Interviewer: A histidine stands out at this site on ClpS, the ATP-dependent Clp protease adapter protein, offering a hydrogen-bonding ring beside nonpolar side chains.

The target is: MPDEPPVPPVKPPTQPARDGGAGGAVVAERKAQRVKPPSLYQVVLLNDDYTPMEFVVMVLQHYFQRDLETATHIMLKIHHEGRGVCGVYPKDVAATKVELVLAAARRDGHPLQCIMEAA

The starting nanobody is: EVQLVESGGGLVQPGGSLTLSCAASGFTISNKFMAWYRQAPGKKRELVAGIFFGGILYYMDSVKGRFTISRDNAKNSVYLQMNSLRAEDTAVYYCATSRRSDNSLKSLSFGNLLWGQGTLVTVSS

The two are predicted to dock like this:
Amino acid sequence: MPDEPPVPPVKPPTQPARDGGAGGAVVAERKAQRVKPPSLYQVVLLNDDYTPMEFVVMVLQHYFQRDLETATHIMLKIHHEGRGVCGVYPKDVAATKVELVLAAARRDGHPLQCIMEAA
Amino acid sequence: EVQLVESGGGLVQPGGSLTLSCAASGFTISNKFMAWYRQAPGKKRELVAGIFFGGILYYMDSVKGRFTISRDNAKNSVYLQMNSLRAEDTAVYYCATSRRSDNSLKSLSFGNLLWGQGTLVTVSS
């Protein structure tokens, strides 16, 4: 079983330092944003001249659970179109995936850029 | 001198089939990215099918299930079997490989590809 991110479902709040923003009290002051439904974000990889194709494919397989065919397709979109969508997730999951991908790229010395955008 | 030479293009009716061939000379294809691109009049050249490092096959969505790319290392040749042809498949088809030996994203940039002369496929409705 999965896991350890109990995340939220177990708790929002009085705690929220993480979904709250700036001066999370400001978010709380914005009278507790009661935004529903959950926002979805797409995670996007950007083209560059130096990152190996196989590293991009590995990232897609490992962090985004894409099979090899789909990962290769997305890698080609990144090259040909300048960007490729890796997956769509709730905000916190998308942010975590961006951080993990950037960390993996930096560790291996690659300039691969990864961003998230509202879906 | 390194080169790629395509053959097998022609006029075919919708629903028909063609096999394109690409013979390589001056280098060995066995561990290289090899691909077929096509360019319709007034359109950008687009990747149709490819054989990537490690033997991974790629097909653009509109040709999946109809086209098959293959490689014959003994003949130093790559093939594109095209079945169930449609009018929108009409294009000049180009065989390509990378001039670079690394696996960087840049190795697929059009300026880094070695191209054949192209072979015309016309699907007449």
């Amino acid at each position: 079983m999965p896991d350890e991110p109990p995340v939220p479902p177990v708790k929002p709040p009085t705690q929220p330092a993480r979904d709250g923003g700036a001066g999370g009290a400001v978010v709380a002051e914005r009278k507790a944003q009661r935004v529903k439904p959950p926002s979805l974000y797409q995670v996007v990889l950007l083209n560059d001249d130096y990152t190996p194709m196989e590293f991009v494919v590995m990232v897609l397989q490992h962090y985004f659970q894409r099979d090899l065919e789909t990962a290769t397709h997305i890698m080609l979109k990144i090259h040909h179109e300048g960007r490729g969508v890796c997956g769509v997730y709730p905000k916190d999951v998308a942010a975590t995936k961006v951080e993990l991908v950037l960390a993996a790229a930096r560790r291996d010395g690659h300039p691969l850029q990864c961003i998230m955008e509202a879906a | 001198e390194v080169q790629l030479v395509e053959s097998g293009g022609g006029l075919v009716q919708p629903g028909g089939s063609l096999t394109l061939s690409c013979a390589a000379s001056g280098f060995t294809i066995s561990n290289k990215f090899m691909a077929w691109y096509r360019q319709a009049p007034g359109k950008k050249r687009e990747l149709v099918a490819g054989i990537f490092f490690g033997g991974i096959l790629y097909y653009m969505d509109s040709v999946k299930g109809r086209f098959t790319i293959s490689r014959d290392n003994a003949k130093n040749s790559v093939y594109l079997q095209m079945n169930s042809l449609r009018a929108e498949d009409t294009a000049v088809y180009y065989c390509a490989t990378s001039r670079r030996s690394d696996n960087s994203l840049k190795s697929l940039s059009f300026g880094n590809l070695l191209w054949g002369q192209g072979t015309l496929v016309t699907v007449s409705s």

How do they meet?

Designer: Every structure and effect here is computed from a model of the interface, and none is measured. Numbering runs sequentially along each chain, without an antibody scheme. That histidine is target H79. The binder's CDR3 lies against it and the target loop around D49 to T51, while CDR2 covers helical residues including target M53, M75 and L76.

Interviewer: One mutant has F to I at position 52 and L to R at position 105. Binder F52 touches target M75 and L76; binder L105 touches target V56 and M75, its backbone bonding to T51 and H79. Which direction does predicted affinity move?

Designer: Downward, with no reliable pose. A charge in a nonpolar spot is a likely cost, though losing the ring may matter too. The start remains the baseline.

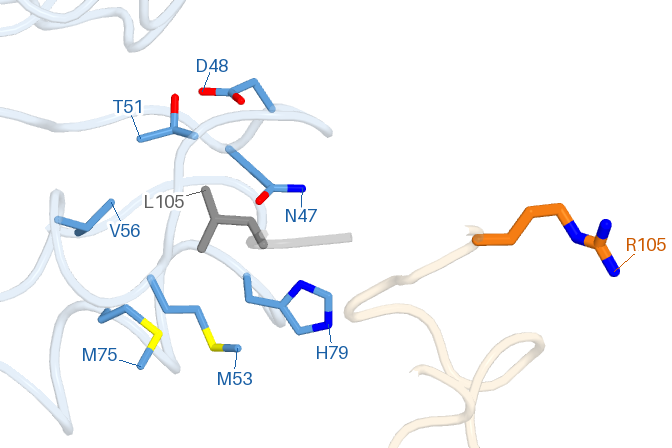
L to R at position 105 is overlaid on the earlier pose near target V56, M75 and H79, with the old side chain gray, the new orange and target residues blue. Only one of the repeated predictions is pictured each time, with dashes for its possible hydrogen bonds; some don't hold up in repeat predictions, and the text doesn't count them.

Interviewer: Take F to K at position 52, beside target M75 and L76, with S to T at position 109, whose backbone bonds to target H79. Do they leave binding intact?

Designer: No, they impair predicted binding, and the binder's placement is uncertain. Lysine probably suits that greasy patch poorly, but its effect isn't isolated.

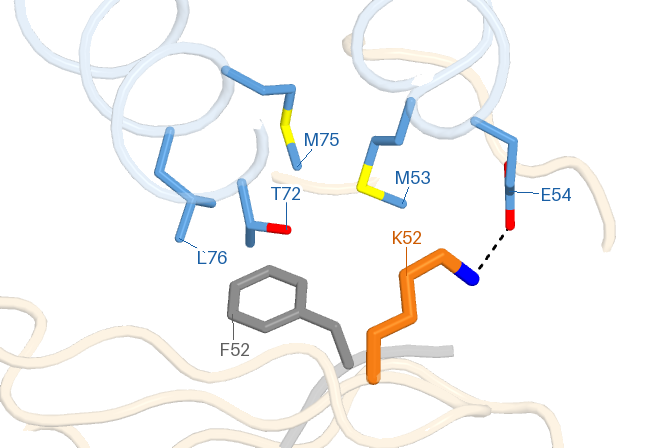
F to K at position 52 appears with target M53, M75 and L76.

Interviewer: Consider G to R at position 54, which has no steady contact, and S to A at position 107, which grazes target M53. Keep, cut, or indifferent?

Designer: Keep; predicted binding improves, making this the baseline. Binder R54 forms a salt bridge with target E54, which loses its hydrogen bond to binder N103. A107 has no lasting target contact. Charge pairing is a plausible explanation, though alanine could contribute.

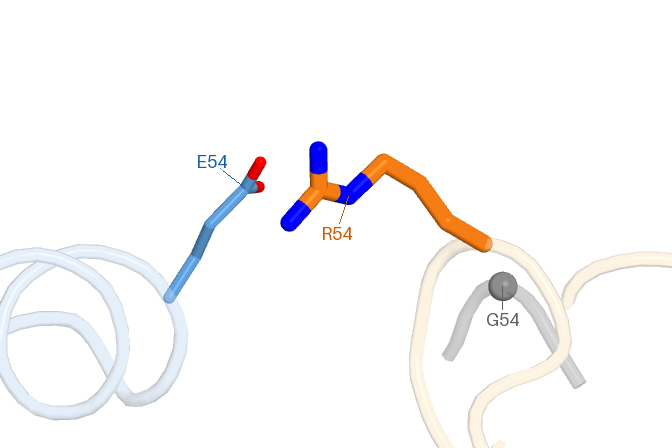
G to R at position 54 appears with target E54.

Interviewer: Which direction does binding move with S to I at position 104, against target Y50, and S to L at position 109, whose backbone bonds to target H79?

Designer: Sharply downward in the prediction. There is no dependable pose to explain it; perhaps two bulky, nonpolar replacements disturb the loop's shape.

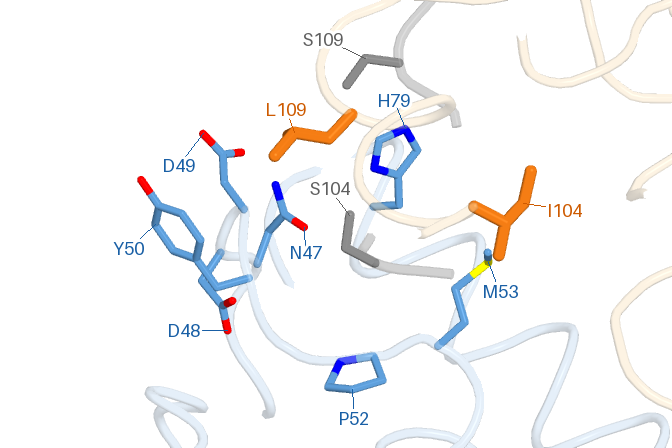
S to I at position 104 and S to L at position 109 are overlaid on the earlier pose near target Y50 and H79.

Interviewer: Now L to T at position 105 and L to I at position 108. The former leucine touches target M53, V56 and M75, the latter M53 and H79. Does this impair binding?

Designer: No; predicted binding is about the same, but the pose differs. Binder T105 hydrogen-bonds to target E54, and binder I108 rests on target M53, pairing backbones with it. These contacts may compensate, so this doesn't show that the original pose tolerates either substitution. The baseline stays.

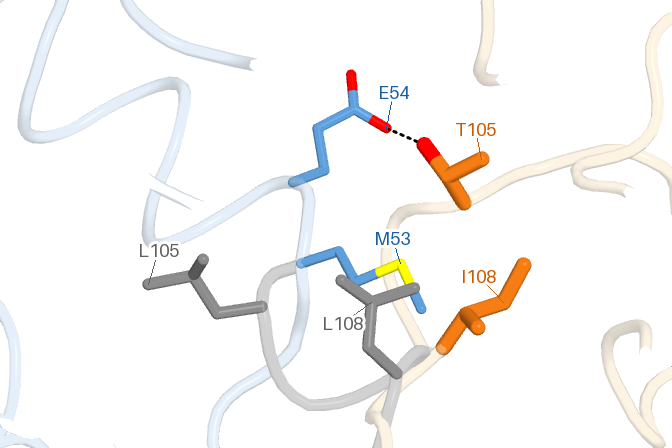
L to T at position 105 and L to I at position 108 appear near target M53 and E54, with the old binder overlaid on the new pose.

Interviewer: Where does affinity go with F to Q at position 52 and L to N at position 105? Both old residues touch target M53 and M75.

Designer: Far downward, as modelled, and no convincing pose emerges. Polar amides presumably make poor partners for these methionines, even without a charge.

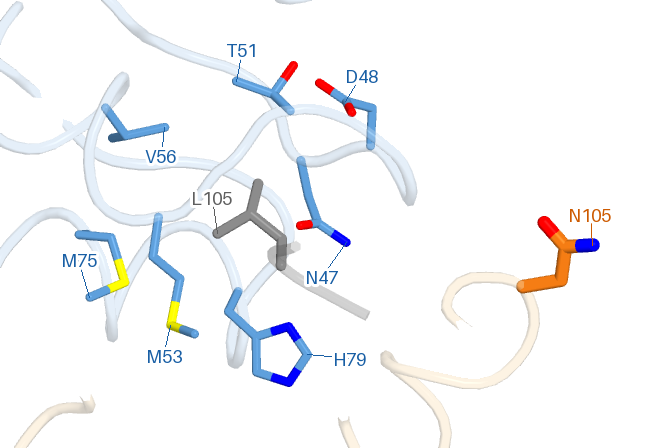
L to N at position 105 is overlaid on the earlier pose near target M53, V56 and M75.

Interviewer: Take F to Y at position 52, which contacts target M53, T72, M75 and L76, and L to G at position 108, which contacts target M53 and H79. Is binding left intact?

Designer: No, predicted binding suffers greatly, and the pose is unresolved. The added hydroxyl may be hard to bury, while glycine removes packing surface and may loosen the loop.

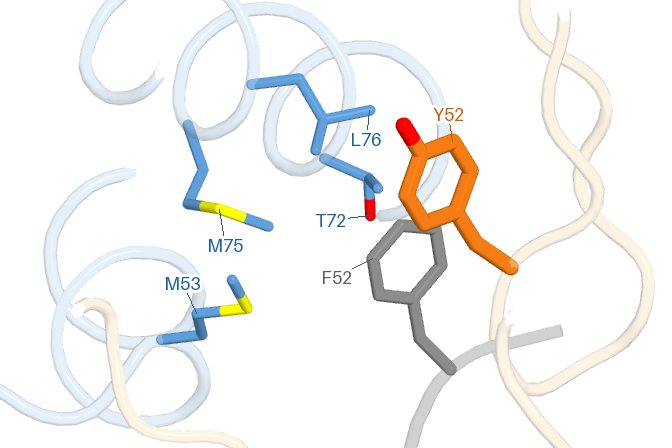
F to Y at position 52 appears with target M53, T72, M75 and L76.

Interviewer: Give me a call on R to G at position 54 and S to R at position 109. The old arginine pairs with target E54, and the serine's backbone with target H79. Keep, cut, or indifferent?

Designer: Cut; predicted binding worsens, without a trustworthy pose. Removing the salt bridge could be responsible, but the new arginine can't be judged separately.

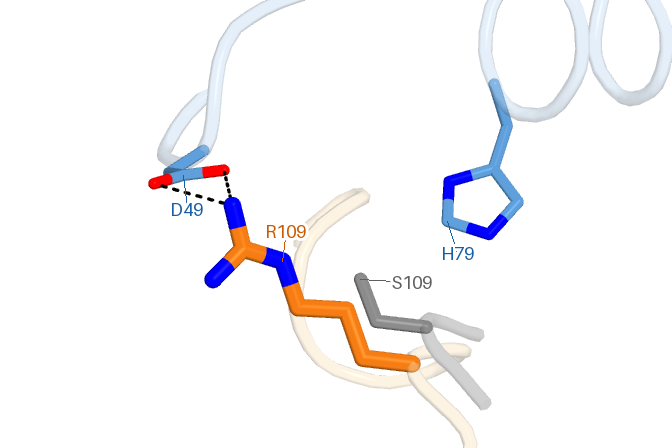
S to R at position 109 appears with target D49 and H79.

Interviewer: Which way does binding move with Y to L at position 58, against target T72, H73 and L76, and L to H at position 105, against target M53, V56 and M75?

Designer: Steeply downward in the model, with no settled placement. Histidine may be too polar for the leucine's niche, and losing tyrosine may reduce coverage of the helix.

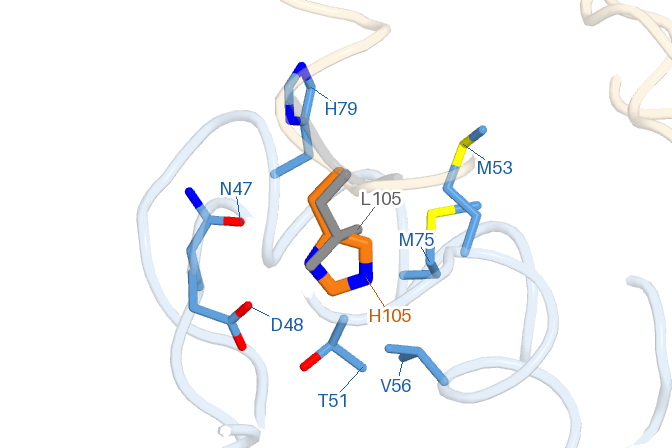
L to H at position 105 appears with target M53, V56 and M75.

Interviewer: Consider K to G at position 106, which leans on target D49, and S to R at position 109, whose backbone bonds to target H79. Does this impair binding?

Designer: No, it greatly improves predicted binding and becomes the baseline. Target D49 gains a backbone-to-backbone hydrogen bond with binder G106 and a salt bridge with binder R109. Packing of binder Y58 on target T72, and binder K64 on target E69, is lost. Glycine's flexibility may let the loop settle while arginine supplies the charge. The same arginine appears in a poorer mutant, so context seems to matter.

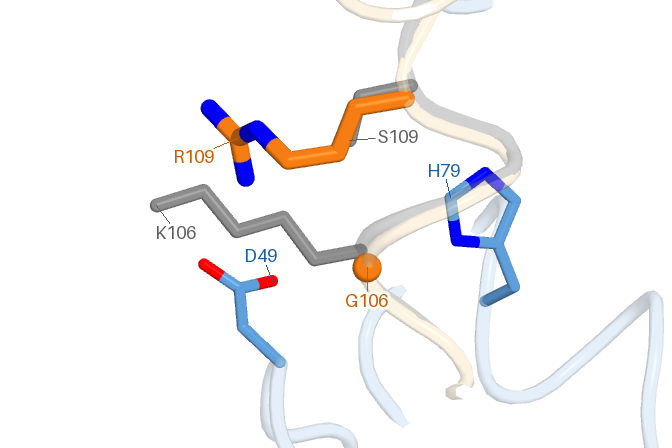
K to G at position 106 and S to R at position 109 appear near target D49 and H79, with the old binder overlaid on the new pose.

Interviewer: Which direction does affinity move with G to D at position 106, bonded to target D49, and L to I at position 108, against target M53 and H79?

Designer: Far downward, by prediction, and the pose changes. Binder I108 pairs backbones with target M53, while binder D106 lands near target E54. Repulsion between the acids and the loss of glycine's flexibility are both plausible costs.

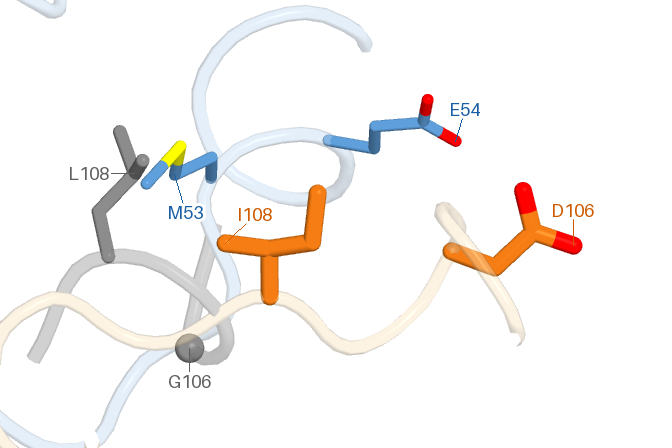
G to D at position 106 and L to I at position 108 appear near target M53 and E54, with the old binder overlaid on the new pose.

Interviewer: Take F to I at position 53, touching target M53 and E54, and N to S at position 103, which pairs backbones with target M53. Does binding stay intact?

Designer: No, it is predicted to weaken. Binder S103 keeps the backbone bond and adds a hydrogen bond to target E54, but binder I53 only brushes that glutamate and binder R54 loses its salt bridge. The new bond apparently can't repay those losses.

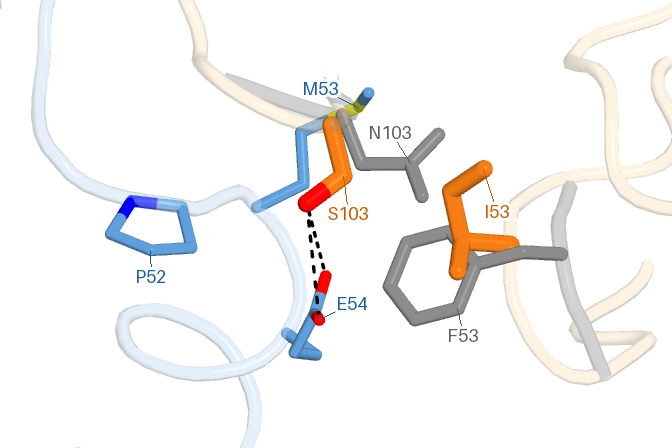
F to I at position 53 and N to S at position 103 appear with target P52, M53 and E54.

Interviewer: Now F to L at position 52, against target M53, M75 and L76, with S to Y at position 104, which touches target Y50 and bonds to D49's backbone. Keep, cut, or indifferent?

Designer: Cut; computed binding is much worse. Binder L52 retains only target L76. Binder Y104 spreads over target Y50, T51 and P52 but lacks the hydrogen bond. Those losses seem to outweigh the gains, which include binder Y37 bonding to target H80.

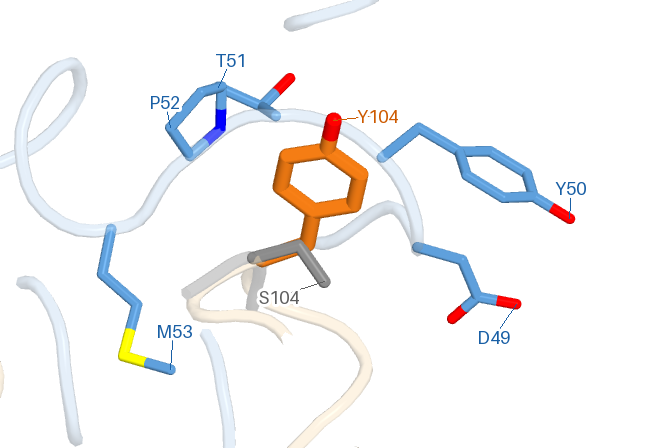
S to Y at position 104 appears with target D49, Y50, T51 and P52.

Interviewer: Where does binding go when F to L at position 52, on that same patch, accompanies G to R at position 106, which pairs backbones with target D49?

Designer: A long way downward in the prediction. Binder R106 keeps the backbone bond, but binder L52 touches target T72 and L76, missing both methionines. Binder L105 gains target M53 while losing V56 and its bond to H79. Either substitution might unsettle this packing.

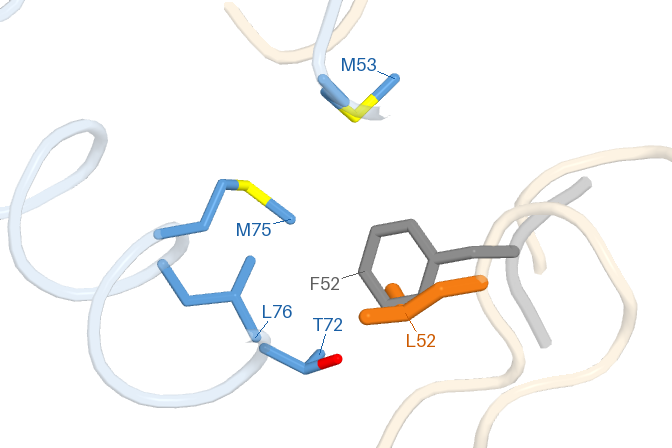
F to L at position 52 appears with target M53, T72, M75 and L76.

Interviewer: Consider Y to T at position 58, against target H73 and L76, and F to N at position 110, which has no steady target contact. Do they impair binding?

Designer: Yes, predicted binding is severely impaired. Binder T58 reaches only target L76, and binder N110 still has no regular partner. Reduced helix coverage may matter; the contacts don't reveal any role for position 110.

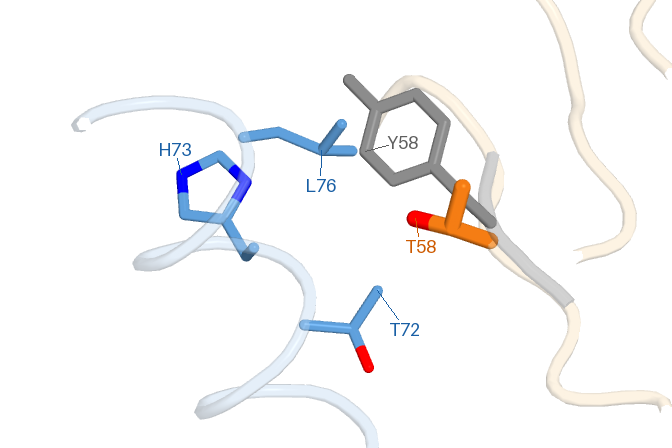
Y to T at position 58 appears with target T72, H73 and L76.

Interviewer: Which direction does affinity move with N to H at position 103, which pairs backbones with target M53, and S to T at position 104, which contacts target D49 and Y50?

Designer: Upward, as predicted, giving a new baseline. Both positions keep their hydrogen bonds, binder T104 also touches target T51 and P52, and binder R109 now nestles against target D49. Threonine plausibly adds packing while preserving a hydroxyl, though histidine's share is unknown.

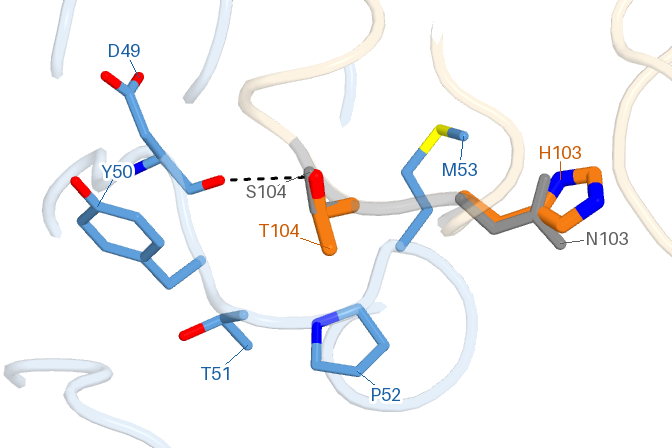
N to H at position 103 and S to T at position 104 appear with target D49 through M53.

Interviewer: Which design comes out best overall?

Designer: That one, with predicted binding far better than the start. It carries R54, H103, T104, G106, A107 and R109: EVQLVESGGGLVQPGGSLTLSCAASGFTISNKFMAWYRQAPGKKRELVAGIFFRGILYYMDSVKGRFTISRDNAKNSVYLQMNSLRAEDTAVYYCATSRRSDHTLGALRFGNLLWGQGTLVTVSS

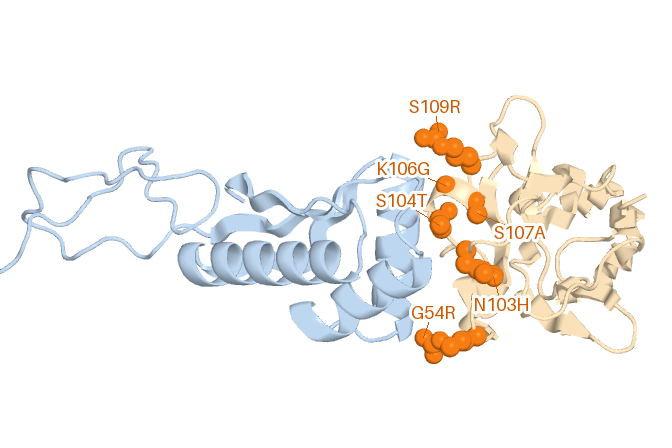
The final complex shows the target pale blue and the binder pale orange, with side chains that differ from the start as orange spheres.

Interviewer: What does this target want from a binder?

Designer: The predictions favor a nonpolar core: binder F52, L105 and L108 against target M53, V56, M75, L76 and H79, flanked by the binder's aromatic F53 and Y58. Around it, they favor arginines at binder positions 54 and 109, facing target E54 and D49.

They also favor a CDR3 that pairs backbones with the target through positions 103, 105 and 106, with a small hydroxyl-bearing residue at 104 and glycine at 106. Substitutions come in pairs, so individual preferences remain inferences. Still, the predictions argue against replacing binder F52, shrinking the flanking aromatics, putting bulk at 104 or an acid at 106, and, in this pose, making 105 polar.